Researcher: The surface this nanobody covers on (+)-lariciresinol reductase, a flowering-plant enzyme, is mostly loop, bordered by helices and strands.

The target sequence is: MGDALEPGRITFDDKMVVRKAIGEANIPFTYVVANCFACYFLAGLCQLFQFLPARDSVVFLGDANQKAIFVDEDDIATYTIKTIDDPTTLNKTLHLRPPKNILSQKEVVQTWEKLIGKELQKSTLSKEDFLASMKEYGYEDQVGLGHYYNVCYEGCLANFEIGEDEEEASKLYPEVNYTTAEDYLKRYV

The starting binder is: EVKLVESGGGLVQPGGSLRLSCAASGSKSRIKEMGWYRQTPGKQRDLVADINLLGITDYGDSVKGRFTISRDNTKNTVYLQMNSLKPEDTAVYYCYGQLTPLDMYWGQGTQVTVSS

In silico complex, binder last:
């Protein structure tokens, strides 16, 4: 039931093997790309293994200044459906980069603090300590940790340039009122 | 299917201590986030304590300094040490565990009563 409601290809970070196979089979396609699902990243305030926002203290990953692009999972579904019969997306990649949701962990935490009326105590997990801790976890956890590393320490997913065969969803479908990070976090107050 | 089983509840006098346990069974993966909420009749569940796989904790304001959460990751078991108990701590304490944002599990609840 849940899998039928999720954009399956979007929930996995390593899509390049699949994209190569689709291209080699000459199958018409539209790739829908979302960098940071709100339920995995935003609700936990970008903290490792955290799915509920903290009310007392928060751990910053590095300097917490790397920008990430957060997308509500319902909006992913909405944009995906919009592409089904849209010839302008044929054989293109559609990036979900809602402008109000391009935020650093510091900005996410500041938004949450405003909503709950309380400043959290902050600490920092250095890049080195993060990488050392990855060795303690099994393969499936290391995949998730690798994504956190790329987003929060390197900023790799947010630094993509949109190429000639690519579009940005909020510009292509301005009628979609996407959920802002603030509105998403309000669900947890 | 993941099941959470609480133990350690009961009746205790004010100022006393209790230790709650919650063990998860049926999961091959370690539970990422575990903790307790508590509920008095007619009210919403309130956060008591939360701990993630890295051992990072979060506490409700009313229990901070008196309660300590800990976990044994190899047993998927979380513990709540409750000290300096007050009558206001009387509630049903529900263990929870979250494997993914979509896979949240609740225990059956255990009664804690703080009374003379």
């Amino acid at each position: 039931m849940g899998d039928a409601l999720e954009p399956g290809r979007i929930t996995f970070d390593d899509k390049m093997v699949v994209r190569k196979a689709i291209g080699e089979a000459n199958i018409p396609f539209t790739y829908v790309v979302a960098n940071c699902f709100a339920c995995y990243f935003l609700a936990g305030l970008c903290q490792l293994f955290q799915f509920l926002p903290a009310r007392d203290s928060v751990v910053f990953l590095g300097d917490a200044n790397q920008k990430a692009i957060f997308v509500d999972e319902d909006d992913i579904a909405t944009y995906t459906i919009k592409t089904i019969d849209d010839p302008t997306t044929l054989n293109k990649t559609l990036h979900l980069r809602p402008p109000k949701n391009i935020l650093s962990q510091k900005e996410v935490v500041q938004t949450w603090e405003k909503l709950i009326g309380k400043e959290l105590q902050k600490s920092t997990l250095s890049k080195e300590d993060f990488l050392a801790s990855m060795k303690e976890y099994g393969y499936e956890d290391q995949v998730g940790l690798g994504h956190y590393y790329n987003v929060c320490y390197e900023g790799c997913l947010a630094n993509f340039e949109i190429g000639e065969d690519e579009e940005e969803a909020s510009k292509l479908y301005p009628e979609v009122n996407y959920t802002t990070a603030e509105d998403y976090l309000k669900r947890y107050v | 299917e993941v099941k959470l089983v609480e133990s350690g509840g009961g009746l205790v006098q004010p100022g006393g201590s209790l230790r709650l346990s919650c063990a998860a069974s049926g999961s091959k993966s370690r539970i990422k986030e575990m903790g307790w909420y508590r509920q008095t009749p007619g009210k919403q569940r309130d956060l008591v304590a939360d701990i993630n796989l890295l051992g990072i904790t979060d506490y409700g304001d009313s229990v901070k300094g008196r309660f300590t959460i800990s976990r044994d990751n190899t047993k998927n078991t979380v513990y709540l040490q409750m000290n300096s108990l007050k009558p206001e701590d009387t509630a049903v304490y529900y263990c929870y565990g979250q494997l993914t944002p979509l896979d949240m599990y609740w225990g059956q609840g255990t009664q804690v009563t703080v009374s003379s």

Numbering is sequential along each chain, with no antibody scheme. How do the two meet?

Modeller: All three binding loops, CDR1 to CDR3, gather around the target loop from Leu48 to Asp56. The structures and binding effects are all predictions, and experiments could show otherwise. Each mutant is built from and compared with the reference, the best design so far.

Researcher: What does P101I do in CDR3?

Modeller: It is computed to be unfavorable. Binder Pro101 rests against target Cys39, Tyr40 and Phe51. Isoleucine misses Cys39, and binder Glu33 stops packing against target Leu52. Proline's rigid ring may help shape CDR3 for this patch.

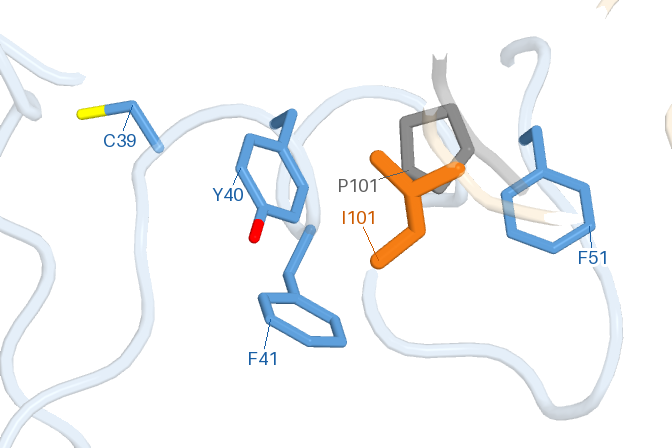
P101I beside target Cys39, Tyr40 and Phe51, with the old side chain gray, the new one orange and target residues blue. In every panel, a dashed line is a polar contact in that particular model; the discussion ignores those that don't recur across predictions.

Researcher: And T100N, next door?

Modeller: The computed effect is neutral, so threonine stays. It only grazes target Tyr40 and Phe51, and asparagine grazes just Phe51, so there seems little to gain or lose.

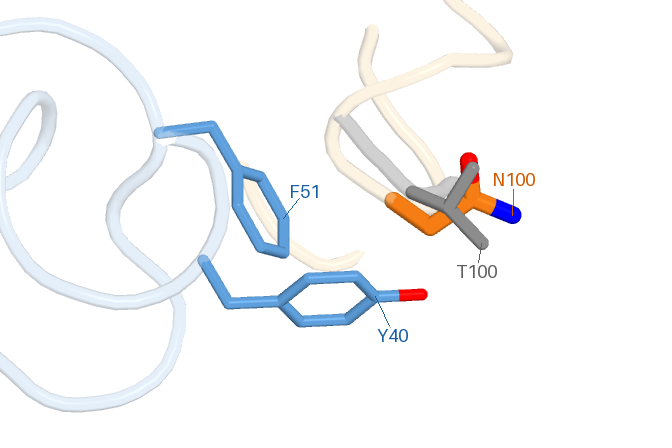
T100N with target Tyr40 and Phe51.

Researcher: What about Q98F, also in CDR3?

Modeller: This mutant is expected to be a stronger binder and becomes the reference. Glutamine lies against target Phe51, while phenylalanine also reaches Leu52. An aromatic ring probably suits these greasy side chains better than a polar amide, although binder Glu33 loses its packing with target Leu52.

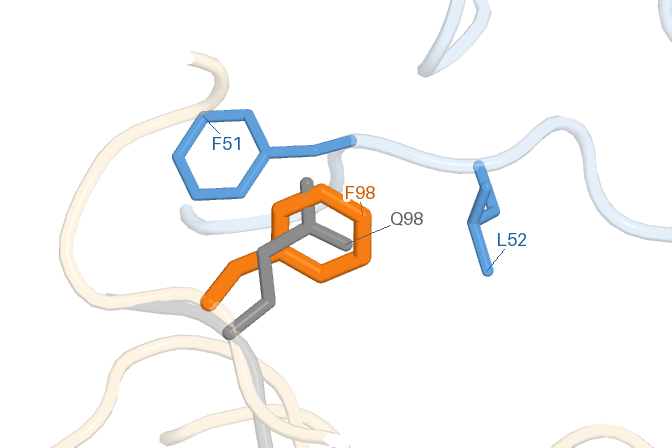
Q98F with target Phe51 and Leu52.

Researcher: How do K32Y in CDR1 and D58R in CDR2 fare together?

Modeller: They are computed to be strongly unfavorable. Tyrosine trades lysine's salt bridge to target Asp141 for packing and a hydrogen bond, while binder Arg30 takes up a bridge there. Arginine at 58 loses aspartate's hydrogen bonds to the backbone of target Arg55 and Asp56, plausibly because it cannot serve as an acceptor. Binder Glu33 and Asp50 also lose their bonds to target Gln50. Neither change can be blamed alone.

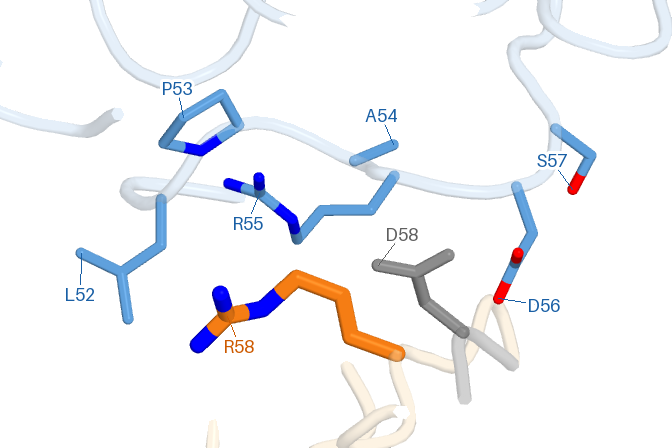
D58R with the target stretch from Leu52 to Ser57.

Researcher: What happens with L102I in CDR3?

Modeller: Binding is expected to be about the same, and the reference stands. Leucine leans on target Tyr40, whereas isoleucine finds no lasting partner, which suggests leucine's contact contributes little.

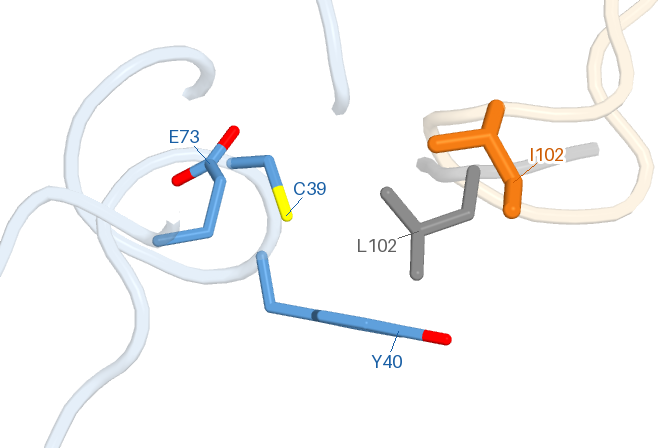
L102I with target Cys39, Tyr40 and Glu73.

Researcher: And K32V in CDR1?

Modeller: It is computed to be neutral and is not kept. Valine still meets target Phe49 and Phe51, but the salt bridge to Asp141 goes, as does binder Leu53's contact with target Tyr137. The positive charge appears dispensable.

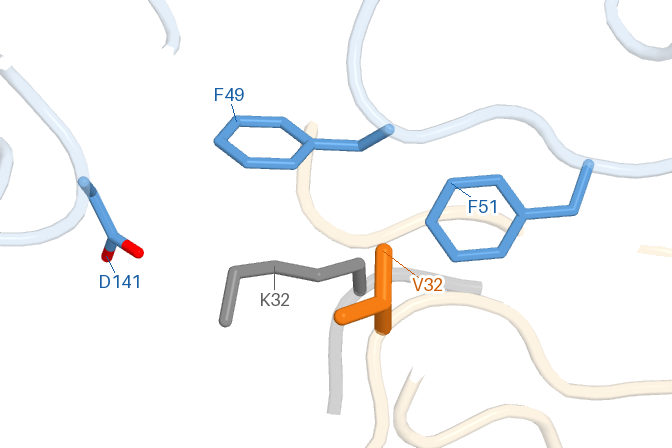
K32V with target Phe49, Phe51 and Asp141.

Researcher: What about R30K in CDR1, T57I in CDR2, and Y96G and P101L in CDR3?

Modeller: This is expected to be a much weaker binder. In the reference, binder Arg30 and Thr57 only skim the surface, Tyr96 covers target Leu52, and binder Pro101 meets target Cys39, Tyr40 and Phe51. The mutant cannot be placed reliably on the target, so its contacts offer no explanation. Losing both CDR3 rings is one possible cause.

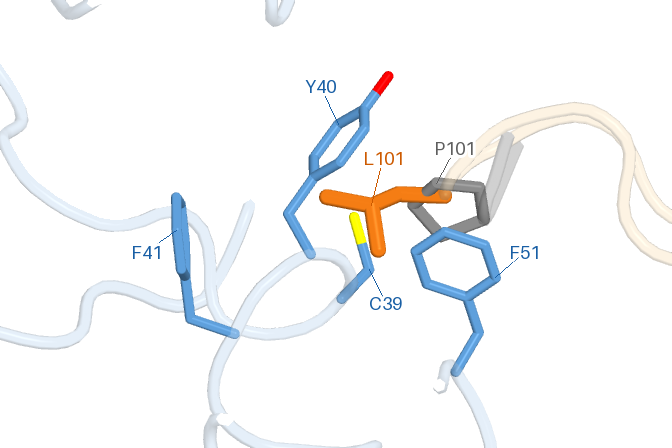
P101L, laid onto the reference's pose, with target Cys39, Tyr40 and Phe51.

Researcher: What does D50Y do in CDR2?

Modeller: It is computed to be very unfavorable. Tyrosine still hydrogen-bonds to target Gln50 and now presses against it, and binder Tyr37 gains contact with target Leu52. However, binder Glu33 loses its bond to Gln50. The large ring may crowd this polar site, despite adding contacts.

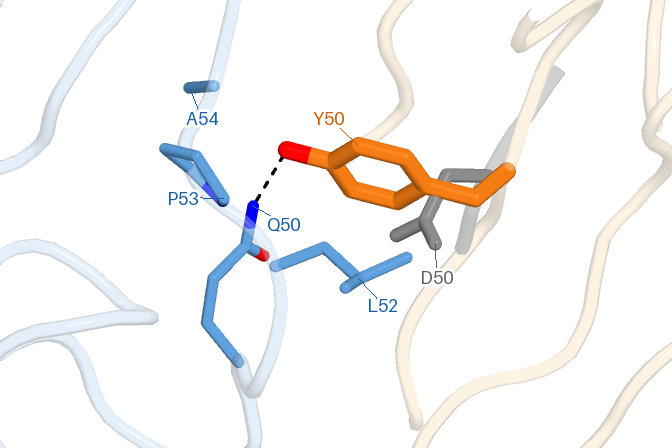
D50Y with target Gln50, Leu52, Pro53 and Ala54.

Researcher: And S29Q in CDR1, D50P and L54F in CDR2, and F98R in CDR3?

Modeller: A far weaker binder is expected. Glutamine merely brushes target Glu140, and the new phenylalanine adds target Leu145 to leucine's contacts. Proline loses the hydrogen bond to target Gln50, which binder Glu33 also releases. Target Leu52 loses its packing with binder positions 96 and 98. Both polar and hydrophobic losses may contribute.

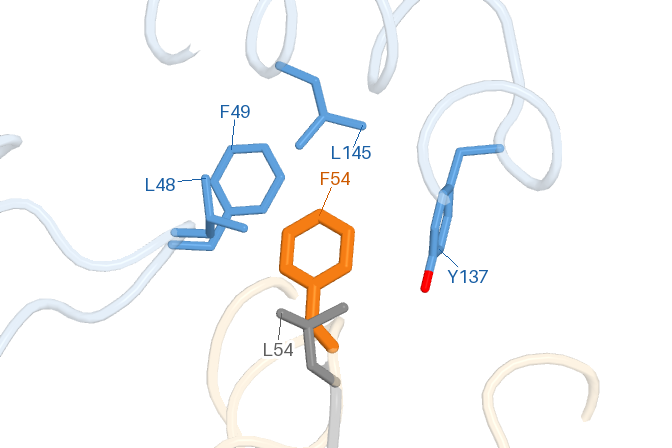
L54F with target Leu48, Phe49, Tyr137 and Leu145.

Researcher: How about D58L in CDR2 with Y96M in CDR3?

Modeller: The pair is computed to be highly unfavorable. Leucine touches target Ala54 but cannot make aspartate's bonds to the target backbone, and methionine hardly reaches target Leu52, where tyrosine sits snugly. Binder Glu33 and Asp50 lose their bonds to target Gln50, and binder Asp61 loses its salt bridge to target Lys118. Binder Asp58 looks important, though it is again changed in company.

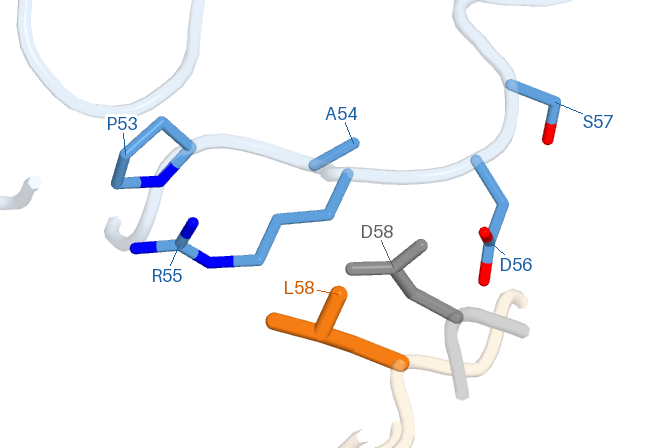
D58L with target Ala54, Arg55 and Asp56.

Researcher: What of N52Y, L53Q and Y59T in CDR2, with Y96W in CDR3?

Modeller: That mutant is expected to be a weaker binder. Binder Asn52 hydrogen-bonds to target Gln50 and the Leu48 backbone, whereas tyrosine only rests against target Gln50 and Ala54. The bonds from binder Glu33 and Asp50 to Gln50 go too. Tryptophan keeps contact with target Leu52, glutamine bonds to target Tyr137, and threonine's backbone bonds to target Asp56, apparently without making up the loss.

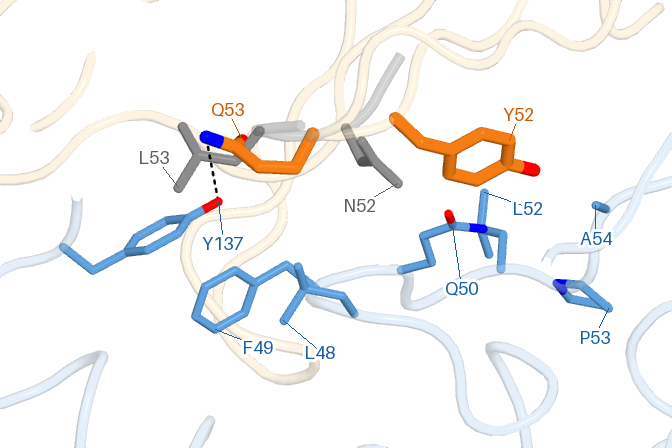
N52Y and L53Q with target Leu48, Phe49, Gln50 and Tyr137.

Researcher: And N52I by itself?

Modeller: On its own it is computed to be unfavorable. Isoleucine touches target Gln50 but gives up asparagine's hydrogen bonds and its contact with target Phe49. Binder Glu33 and Asp50 stop bonding to Gln50, and binder Leu54 leaves Phe49. The small amide seems to organize its neighbors.

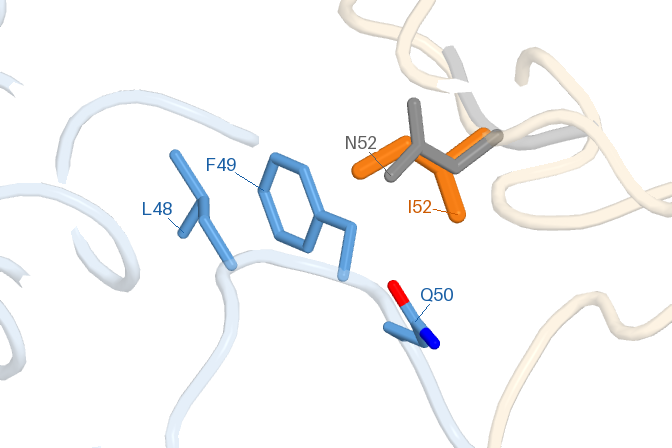
N52I with target Leu48, Phe49 and Gln50.

Researcher: What about S29P in CDR1, N52H and Y59G in CDR2, and L102F in CDR3?

Modeller: Together they are expected to give a weaker binder. Histidine keeps the bond to the target Leu48 backbone, but target Gln50 loses its bonds to binder positions 33, 50 and 52, which may be the main cost. Proline, like serine, has no steady partner. Glycine's backbone bonds to target Asp56, and phenylalanine reaches target Cys39 as well as Tyr40.

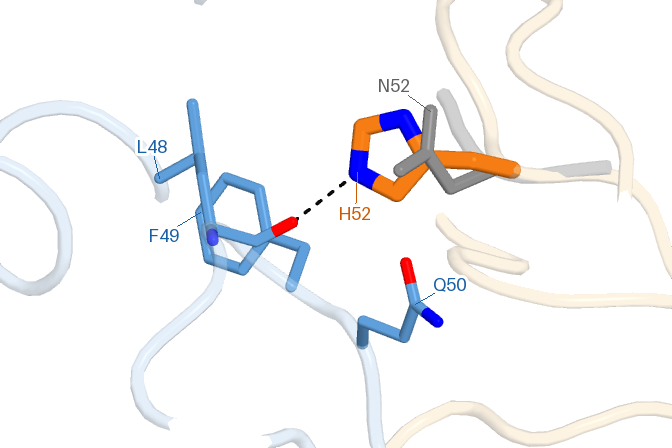
N52H with target Leu48, Phe49 and Gln50.

Researcher: How does D50E in CDR2 fare with L102A in CDR3?

Modeller: The combination is computed to be unfavorable. Glutamate preserves the bond to target Gln50, while alanine loses target Tyr40. Since L102I loses that contact at no evident cost, the contacts do not explain this result.

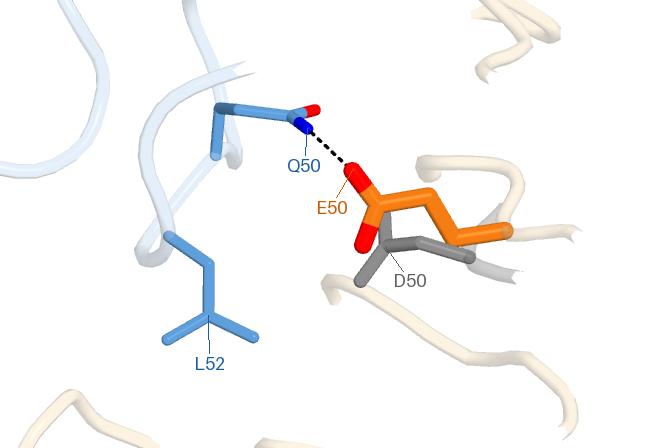
D50E with target Gln50 and Leu52.

Researcher: And N52F with L102F, in those same loops?

Modeller: A weaker binder is expected. Binder Phe52 lies against target Gln47 and Gln50 without asparagine's hydrogen bonds, and its neighbors suffer the same losses as with N52I. Binder Phe102 meets target Cys39 instead of Tyr40. The resemblance to N52I points toward position 52, without proving it.

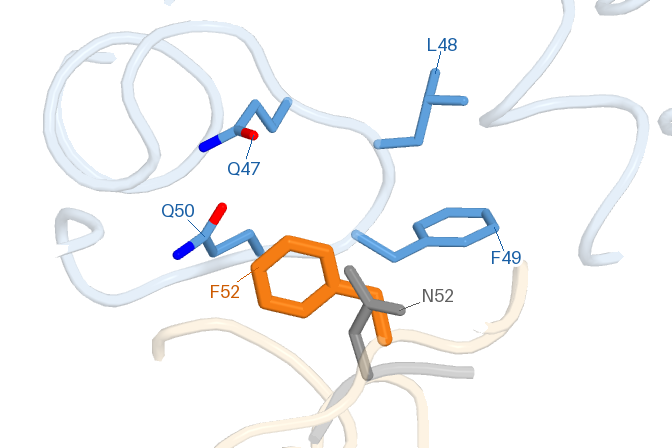
N52F with target Gln47, Leu48, Phe49 and Gln50.

Researcher: What about E33Q in CDR1, I56Y in CDR2, and T100N and L102Y in CDR3?

Modeller: The set is computed to be favorable, and all four enter the reference. Binder Gln33 keeps glutamate's bonds to target Gln50 and the Phe51 backbone, though not the Leu52 backbone. Binder Tyr56 stays on target Val59, binder Asn100 remains peripheral, and Tyr102 spans target Cys39 as well as Tyr40. Target Gln50 gains packing from binder Asn52 and loses its bond to binder Asp50. Broader packing or less crowded negative charge could help, but no change can be singled out.

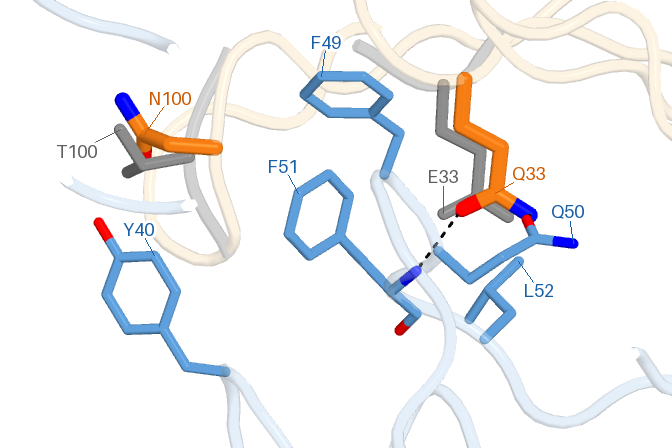
E33Q and T100N with target Tyr40, Gln50, Phe51 and Leu52.

Researcher: What do L54A and Y56W do in CDR2?

Modeller: This mutant is expected to be a stronger binder and becomes the reference. Alanine keeps target Phe49 but gives up Leu48 and Tyr137. Tryptophan extends from target Val59 to Gln47, Leu48 and Leu125, a largely hydrophobic patch, perhaps using room that alanine frees. Binder Gln33 swaps its bond to target Gln50 for one to the Leu52 backbone, and binder Lys64 gains one to target Gln121. The credit belongs to the pair.

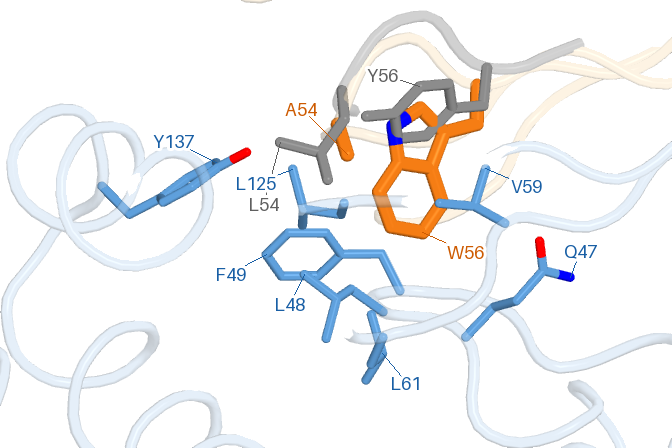
Y56W and L54A with target Gln47, Leu48, Phe49, Val59 and Leu125.

Researcher: And Y102H in CDR3?

Modeller: It is computed to make little difference, so tyrosine stays. Both side chains hydrogen-bond to target Glu73. Histidine drops the packing against target Cys39 and Tyr40, and binder Lys64 loses its bond to target Gln121, suggesting these contacts are secondary.

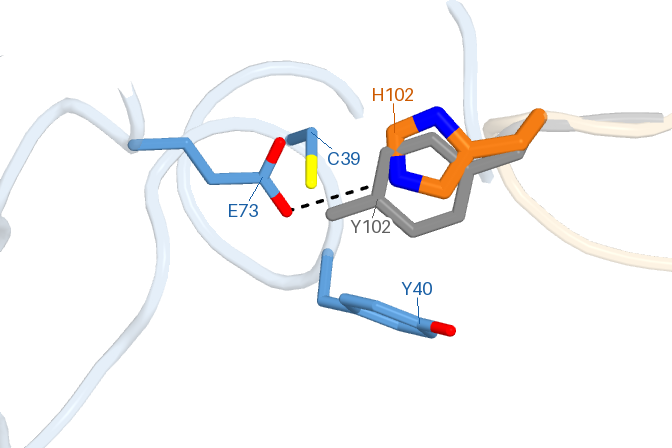
Y102H with target Cys39, Tyr40 and Glu73.

Researcher: Which design is best overall?

Modeller: The one carrying E33Q, L54A, I56W, Q98F, T100N and L102Y. It is expected to be a much stronger binder than the start, and its interface is predicted with confidence.

Its sequence is: EVKLVESGGGLVQPGGSLRLSCAASGSKSRIKQMGWYRQTPGKQRDLVADINLAGWTDYGDSVKGRFTISRDNTKNTVYLQMNSLKPEDTAVYYCYGFLNPYDMYWGQGTQVTVSS

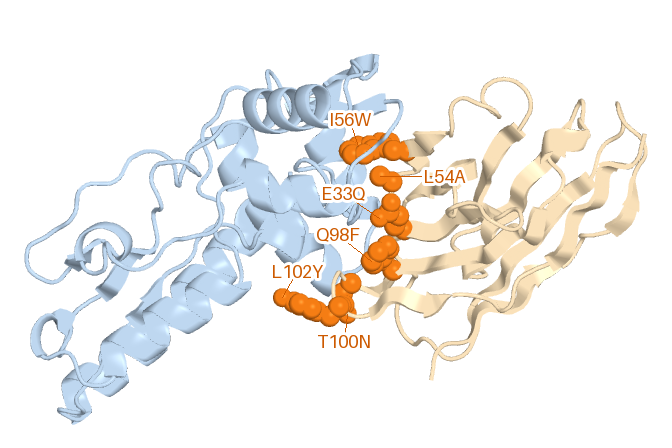
The final complex, with the target pale blue, the binder pale orange and side chains that differ from the start as orange spheres.

Researcher: So what does this target want from a binder?

Modeller: The predictions favor small polar side chains against the target loop, with hydrophobic rings around them. Binder Asn52 bonds to target Gln50 and the Leu48 backbone, and binder Asp58 to the backbone of target Arg55 and Asp56. Every mutant replacing either, or binder Asp50, is computed to be unfavorable, although Asp58 is never changed alone. Bulkier or nonpolar replacements at these positions look best avoided.

Around that center, the clearest predicted gain is binder Phe98 against target Phe51 and Leu52. The predictions also favor keeping binder Pro101 and, less certainly, Tyr96, and pairing Trp56 with a small residue at binder position 54 to cover target Leu48, Val59 and Leu125. Binder Gln33 and Tyr102 are supported only as part of a group. Positions 32, 100 and 102 each tolerate a substitution, so the predictions favor varying those while preserving the polar center and its aromatic cover.